Side-chain changes in a minibinder against a Sulfuriferula globin

The target is a globin from Sulfuriferula, possibly one domain of a larger protein. The binding site spans several helices and their neighboring loops.

Target sequence: MQIGEPTPRRKLEPLCDKIGRDNVERVVHDFYGRLQADAMMSPFFANMGDFSEHEALIADYWWTVLGGKIDGPRPFDMLGRHRVLNLNMAAFDRWLQVFEETLLTHLSPELAQRWLQMAQGIADTMKRHLQIQG

The starting design is a 93-residue minibinder that meets the site with its first two helices.

Starting sequence: MDEELKKLKEQFEQSEFIAQSLIDYAKNNDTDDDENDDIYLSFKYLSKQFNELLDELLKIPDPSEEKEELIDEARKIIKELKKIAKKLLKRKR

The two are predicted to dock like this:
């Protein structure tokens, strides 16, 4: 017997619920700590002050990407931050490498891979936007 | 430009970046059923976010062309998100 069609009314669980809000926050916090300590990436953060507000906004960004609901709209200036940083291709590669290591520290390999795949797709799109706006 | 419109424009641009990133990811990658479900739910909540932004834009009493352009673009993005979400549900094997 074959099941021929997907049914959108089945119990779909968004990736954010499988990961959990606490784990999203831990990943974001740990990730930014690693970037600030990283020899290649730390210069991009030299003049950034209070990261606690930024970490909350970044966690909300990823929560939304992973299918989560946010109470009320929150601005997150992702493009503005990357335009100011003038990131190059090597920096994007290092960013993804550190992100993968962080994900695997906090999550099962399955969940880490699923989040990483979205992050890789977003990074590819950001690279195109920065080249086009140049 | 009105200060409220400026803030909504910034929020729109951030949300548009997320939407375009996920649209590009879904179009350029060979995704399995679990990934399609993940992306579908992300598209669903992004569409809701754009509808909320559209509602806020419509409340601003500024009939400028900048506002009308944002409204038109929001409607375009909502339509594209729904179109791709429908295709993702159909791509299950």
């Amino acid at each position: 017997m074959q099941i021929g069609e997907p049914t959108p009314r089945r119990k779909l669980e968004p990736l954010c619920d499988k990961i959990g809000r606490d784990n999203v926050e831990r990943v974001v916090h740990d990730f930014y700590g690693r970037l600030q300590a990283d020899a290649m990436m730390s210069p991009f953060f030299a003049n950034m002050g209070d990261f606690s507000e930024h970490e909350a906004l970044i966690a909300d960004y990823w929560w939304t990407v992973l299918g989560g609901k946010i109470d009320g709209p929150r601005p997150f200036d992702m493009l503005g931050r990357h335009r100011v940083l003038n990131l190059n291709m090597a920096a994007f590669d290092r960013w993804l490498q550190v992100f993968e290591e962080t994900l695997l520290t906090h999550l099962s390999p399955e969940l880490a891979q699923r989040w990483l795949q979205m992050a890789q797709g977003i990074a590819d799109t950001m690279k195109r936007h920065l080249q086009i706006q140049g | 430009m009105d200060e409220e419109l400026k803030k909504l424009k910034e929020q729109f641009e951030q949300s548009e970046f997320i939407a375009q990133s996920l649209i590009d990811y879904a179009k350029n990658n060979d995704t399995d059923d679990d990934e399609n479900d993940d992306i579908y739910l992300s598209f669903k909540y992004l569409s809701k976010q754009f509808n909320e932004l559209l509602d806020e834009l419509l409340k601003i009493p500024d009939p400028s062309e900048e506002k009308e352009e944002l409204i038109d673009e929001a409607r375009k993005i909502i339509k594209e998100l729904k179109k791709i979400a429908k295709k993702l549900l159909k791509r299950k094997r």

All structures and outcomes here are computed, by comparing modelled interfaces, rather than measured. Each mutant is made from and compared with the reference, the best design so far. Mutations always refer to the binder.

Does F17G represent an improvement in binding? No, a regression is predicted. F17, on the first helix, lies against the target's M78, L79, I122 and M126, and with glycine the model finds no reliable placement for the binder. Removing the ring probably empties a hydrophobic patch, and glycine may also loosen the helix.

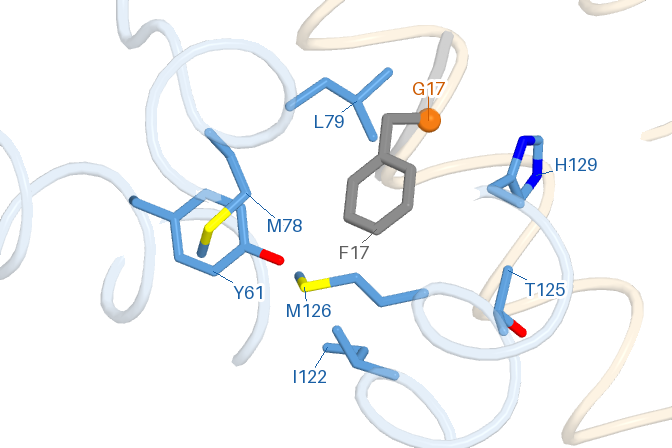
F17G laid onto the earlier pose near target M78, L79, I122 and M126, with the old side chain gray, the new one orange and target residues blue. Here and below, any dashes link polar atoms that lie close in one sampled model; the discussion ignores those that don't recur across predictions.

True or false: I18F binds less tightly than the reference. True, according to the prediction. I18 rests on the target's Y61 and V65, whereas the phenylalanine mutant has no convincing docked arrangement. Both side chains are hydrophobic, so the likely difficulty is the ring's bulk and shape.

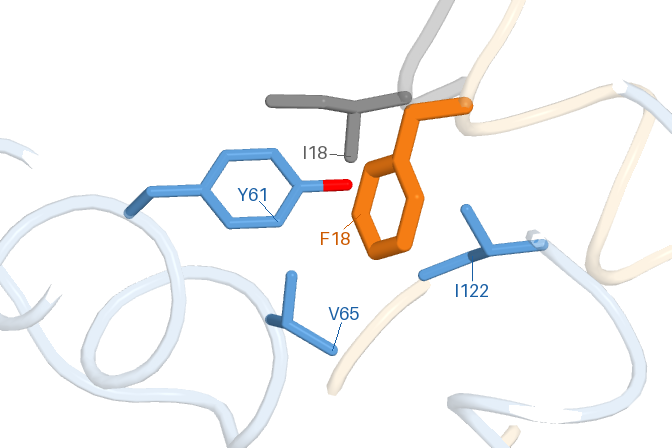
I18F beside target Y61, V65 and I122.

Which direction does binding move with Q14L/L89G/K90Y? It is predicted to stay about level. Q14, on the first helix, only grazes the target's R74, P75 and F76, while leucine settles against target Y61 and F76. Positions 89 and 90, on the third helix, make no lasting contact before or after. The new packing brings no net gain in this combination, and the starting design remains the reference.

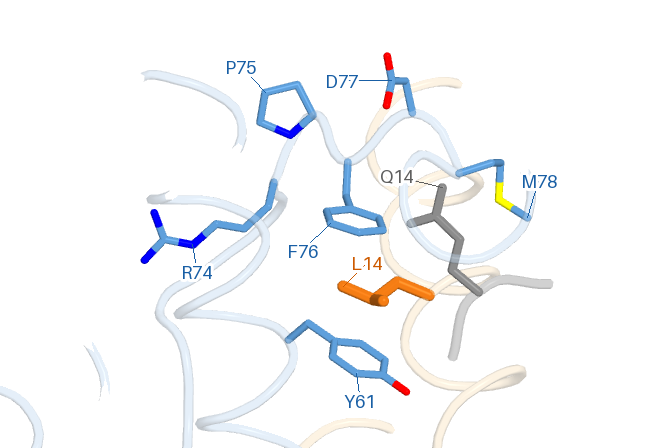
Q14L near target Y61, R74, P75 and F76.

Can F17Y/I18M be regarded as beneficial? No, it is predicted to be detrimental. The original pair covers a hydrophobic stretch including the target's Y61, V65, I122 and M126, but the mutant cannot be placed with confidence. Tyrosine's hydroxyl may be awkward to bury, or methionine may fit poorly; their effects cannot be separated.

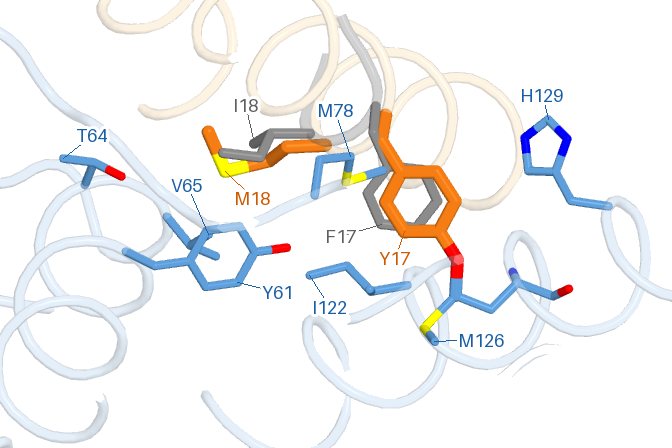
F17Y/I18M among target Y61, V65, M78, I122 and M126.

Should E35Q be avoided? No, it boosts predicted binding. E35, on the second helix, leans on the target's Q117. Glutamine keeps that contact and adds a hydrogen bond, plausibly because its amide can donate one where a carboxylate cannot. Binder D37 also gains a salt bridge to target R10. This mutant becomes the reference.

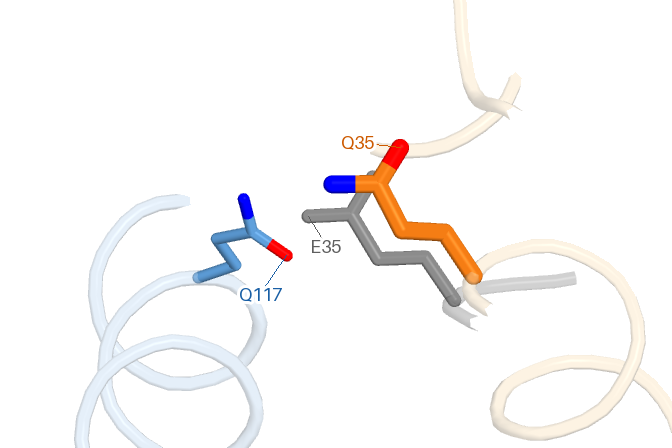
E35Q next to target Q117.

Does S21N/N29F/D34Q sacrifice binding strength? No, predicted strength improves greatly. On the first helix, N21 retains serine's contact with target I122 and reaches a hydrogen bond to target Y61. Loop position 29, previously without a steady partner, now lays phenylalanine on target D124. On the second helix, D34 gives up a salt bridge to target R10, and Q34 sits against target R114.

Elsewhere, binder Y25 and Q49 gain hydrogen bonds to the backbone of target Q117 and G68, respectively, while binder D24 trades its hydrogen bond with target T125 for packing. No single mutation can be credited, and all three enter the reference.

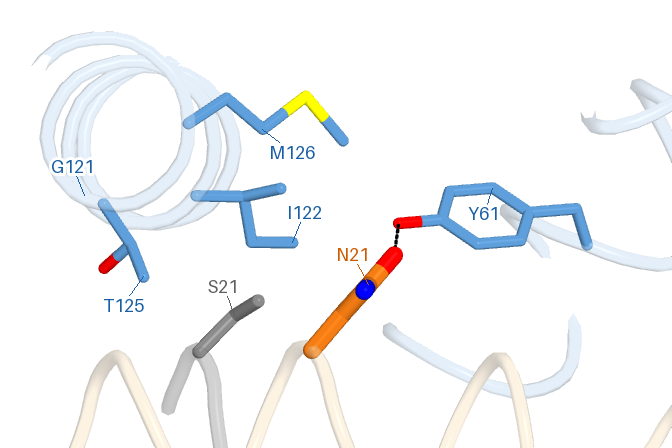
S21N with target Y61, G121, I122 and T125.

Does R93Q improve binding? No, the prediction is neither better nor worse. This is the binder's last residue, and neither side chain holds a contact with the target, which probably explains why the lost charge matters little. R93 stays.

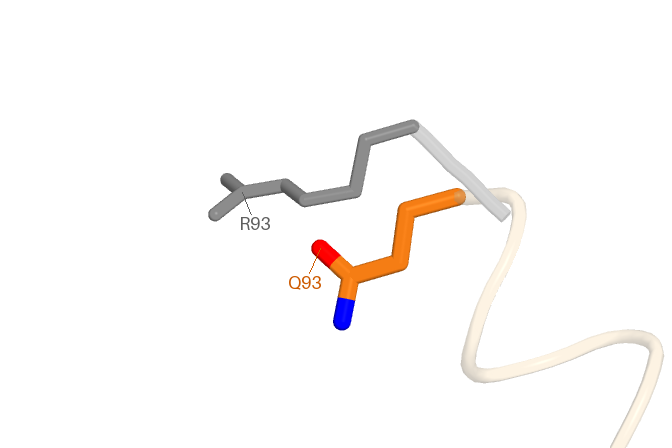
R93Q, with the old binder laid onto the new pose and no target residue close enough to draw.

True or false: Y45I binds less tightly than the reference. False; modelled binding is roughly equal. Y45, on the second helix, covers the target's P14 and G67, while isoleucine lies along target G67, G68 and K69. Binder I18 loses touch with target V65, and binder Q49 loses its backbone hydrogen bond. This loop surface seems to accept either shape, and Y45 is kept.

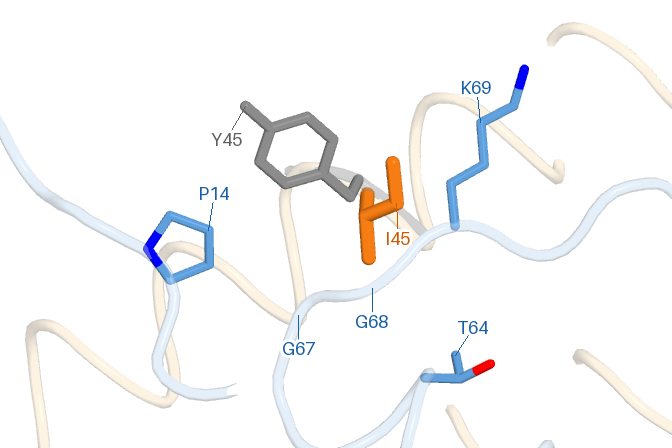
Y45I near target P14, G67, G68 and K69.

Which way does binding move with I18T? Nowhere; the prediction stays flat. Threonine touches the same target residues as isoleucine now does: Y61, T64 and V65. Both branch at the beta carbon, suggesting that a compact shape matters more here than being wholly nonpolar. The reference is unchanged.

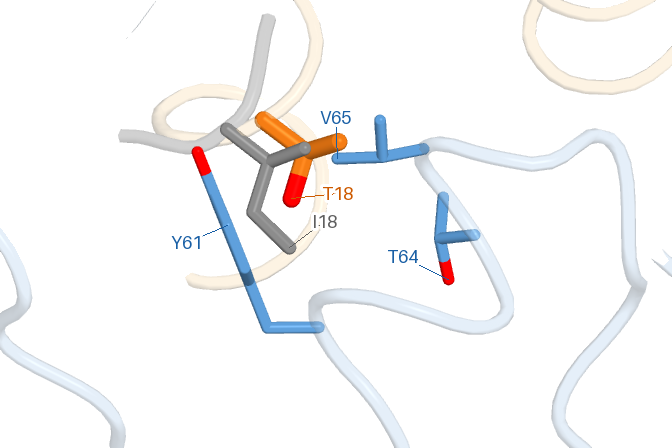
I18T against target Y61, T64 and V65.

Is E10D beneficial for engaging the target? No, it is predicted to be inconsequential. E10, on the first helix, brushes the target's P75 and F76. The shorter aspartate meets target P73, while binder D38 loses contact with target L15. Neither acid forms a salt bridge here, and E10 stays.

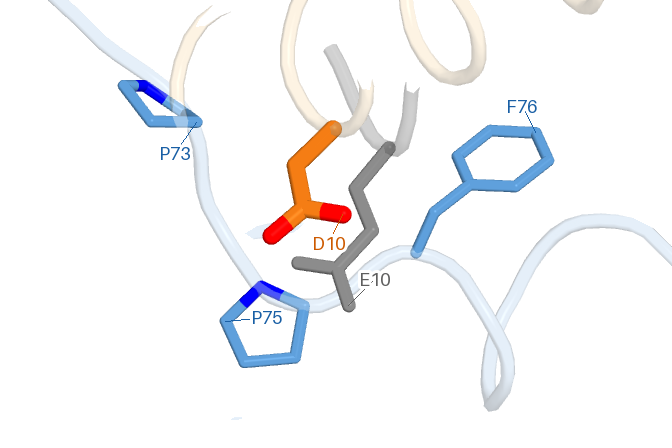
E10D beside target P73, P75 and F76.

Should L41Y be avoided? Yes, predicted binding drops. L41, on the second helix, nestles against the target's L12, E13 and P14. Tyrosine adds a hydrogen bond to the backbone of target L12 but loses E13. Binder D37 and Y45 also lose their packing on target L12 and P14, respectively, and binder Y25 loses its backbone hydrogen bond. The larger ring probably disturbs the surrounding fit by more than its new bond repays.

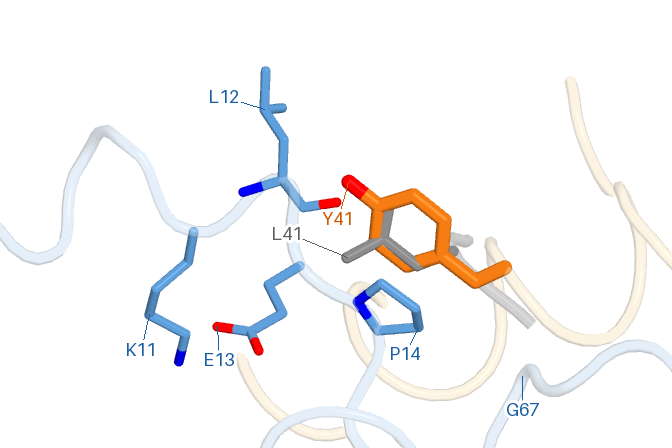
L41Y along target L12, E13 and P14.

Does E10G sacrifice binding strength? No, predicted strength is preserved. Glutamate's light touch on target P75 and F76 gives way to an equally faint one on target R74. Together with E10D, this suggests that the side chain contributes little. The reference keeps E10.

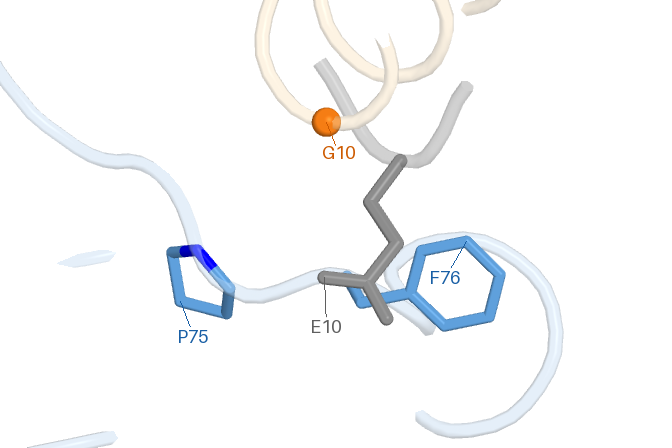
E10G near target P75 and F76.

Does F29L/D38L/K86M represent an improvement? No, a large regression is predicted. In the reference, F29 rests on target D124, and D38, on the second helix, touches target L15 and forms a salt bridge with target R114. K86, on the third helix, has no regular partner. The mutant yields no trustworthy complex. Replacing the acid beside R114 with leucine is a plausible cause, but the other mutations may share responsibility.

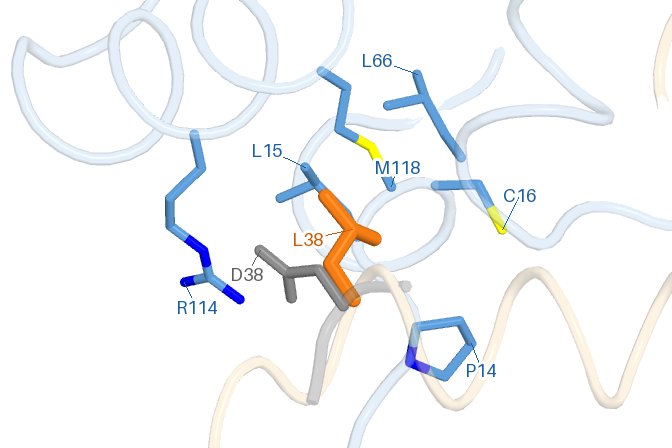
D38L laid onto the earlier pose near target L15, L66, R114 and M118.

True or false: Q34W/Y40H binds less tightly than the reference. True, predicted binding is weaker. Tryptophan keeps Q34's contact with target R114 and extends to target Q117, while position 40, on the second helix, has no steady contact in either design. Binder Y25 loses its backbone hydrogen bond, and binder I18 and F29 lose target V65 and D124, respectively. The bulky ring may shift the binder, although an effect of H40 cannot be excluded.

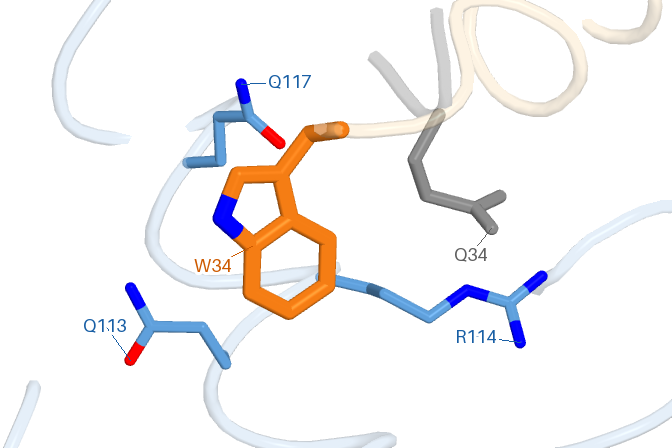
Q34W near target Q113, R114 and Q117, with the old binder laid onto the new pose.

Which direction does binding move with Q14L/I18V? Upward, in the prediction. Q14 now only skims the target's D60 and I70, whereas leucine packs against target D60, Y61, R74 and F76. Valine preserves isoleucine's contacts with target Y61, T64 and V65. Binder K7 and Y25 gain packing on target P73 and I122, respectively, and binder Q11 gains a hydrogen bond to the backbone of target I70, though binder D38 slips off target L15.

Leucine beside a smaller neighbor may seat the helix better. However, Q14L appeared earlier in a neutral combination on a different reference, and neither mutation is tested alone. Both are carried forward.

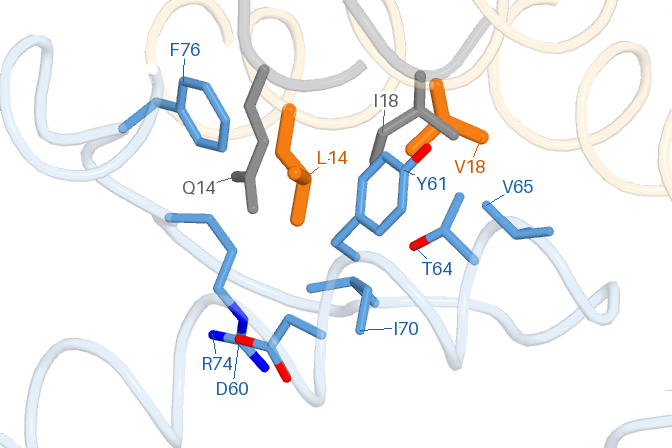
Q14L/I18V against target D60, Y61, T64, V65, R74 and F76.

Can Q11I/L46G be regarded as beneficial? No, it is predicted to be detrimental. On the first helix, isoleucine touches target I70 and G72, but its side chain cannot replace Q11's hydrogen bond. On the second, glycine removes L46's slight contact with target T64 and may destabilize the helix. Binder L14 exchanges target R74 for L57, and binder L22 loses target V65. Either mutation could account for the decline.

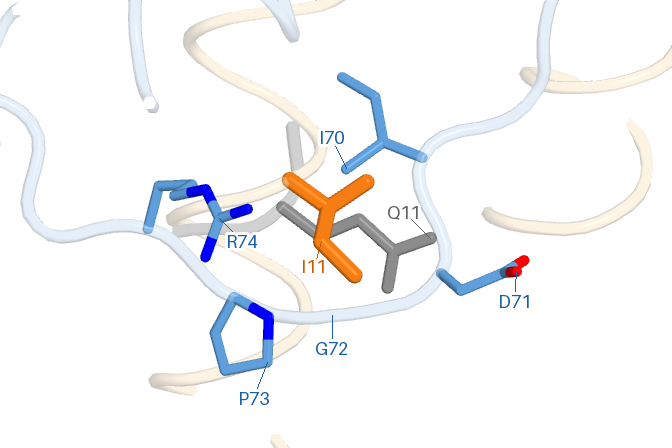
Q11I beside target I70, G72 and P73.

The best design overall therefore carries Q14L/I18V/S21N/N29F/D34Q/E35Q. Its modelled interface is confident, and its predicted binding is far better than that of the starting design.

Final sequence: MDEELKKLKEQFELSEFVAQNLIDYAKNFDTDDQQNDDIYLSFKYLSKQFNELLDELLKIPDPSEEKEELIDEARKIIKELKKIAKKLLKRKR

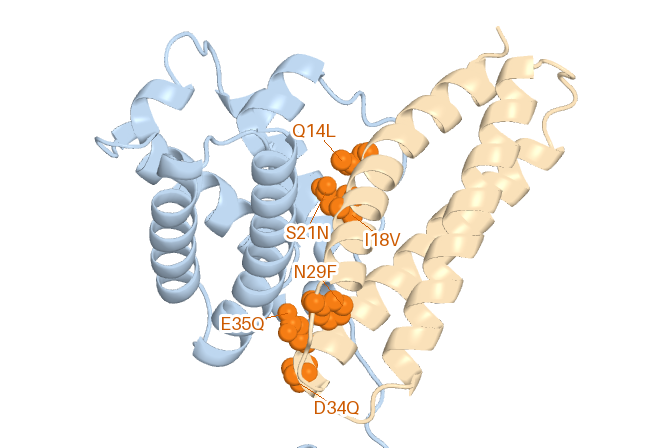
The final complex, with the target pale blue, the binder pale orange and side chains that differ from the start as orange spheres.

For this target, the predictions favor a hydrophobic center on the binder's first helix: leucine at 14, phenylalanine at 17 and a compact, beta-branched residue at 18, gathered around target Y61. In the final model F17 lies against target Y61, F76 and R81, so its partners have shifted since the start. Binder L22 and Y25 extend the packing to target V65, M118 and I122, and leucine at 41 suits the target's L12 to P14 loop.

Around that center, the favored design places polar side chains with specific partners. Binder Q11 and S42 bond to the backbone of target I70 and V65, N21 to target Y61, and N28 to target R128, while binder D38 and E52 pair with target R114 and K69. Glutamine is preferred to glutamate at binder position 35, the only gain traced to a single mutation. Binder positions 10, 45 and 93 tolerate the substitutions tried.

The predictions argue against glycine at binder position 17, phenylalanine at 18 and tyrosine at 41. With less certainty, because these changes come in combinations, they also discourage tryptophan at 34 and aliphatic replacements for Q11 or D38.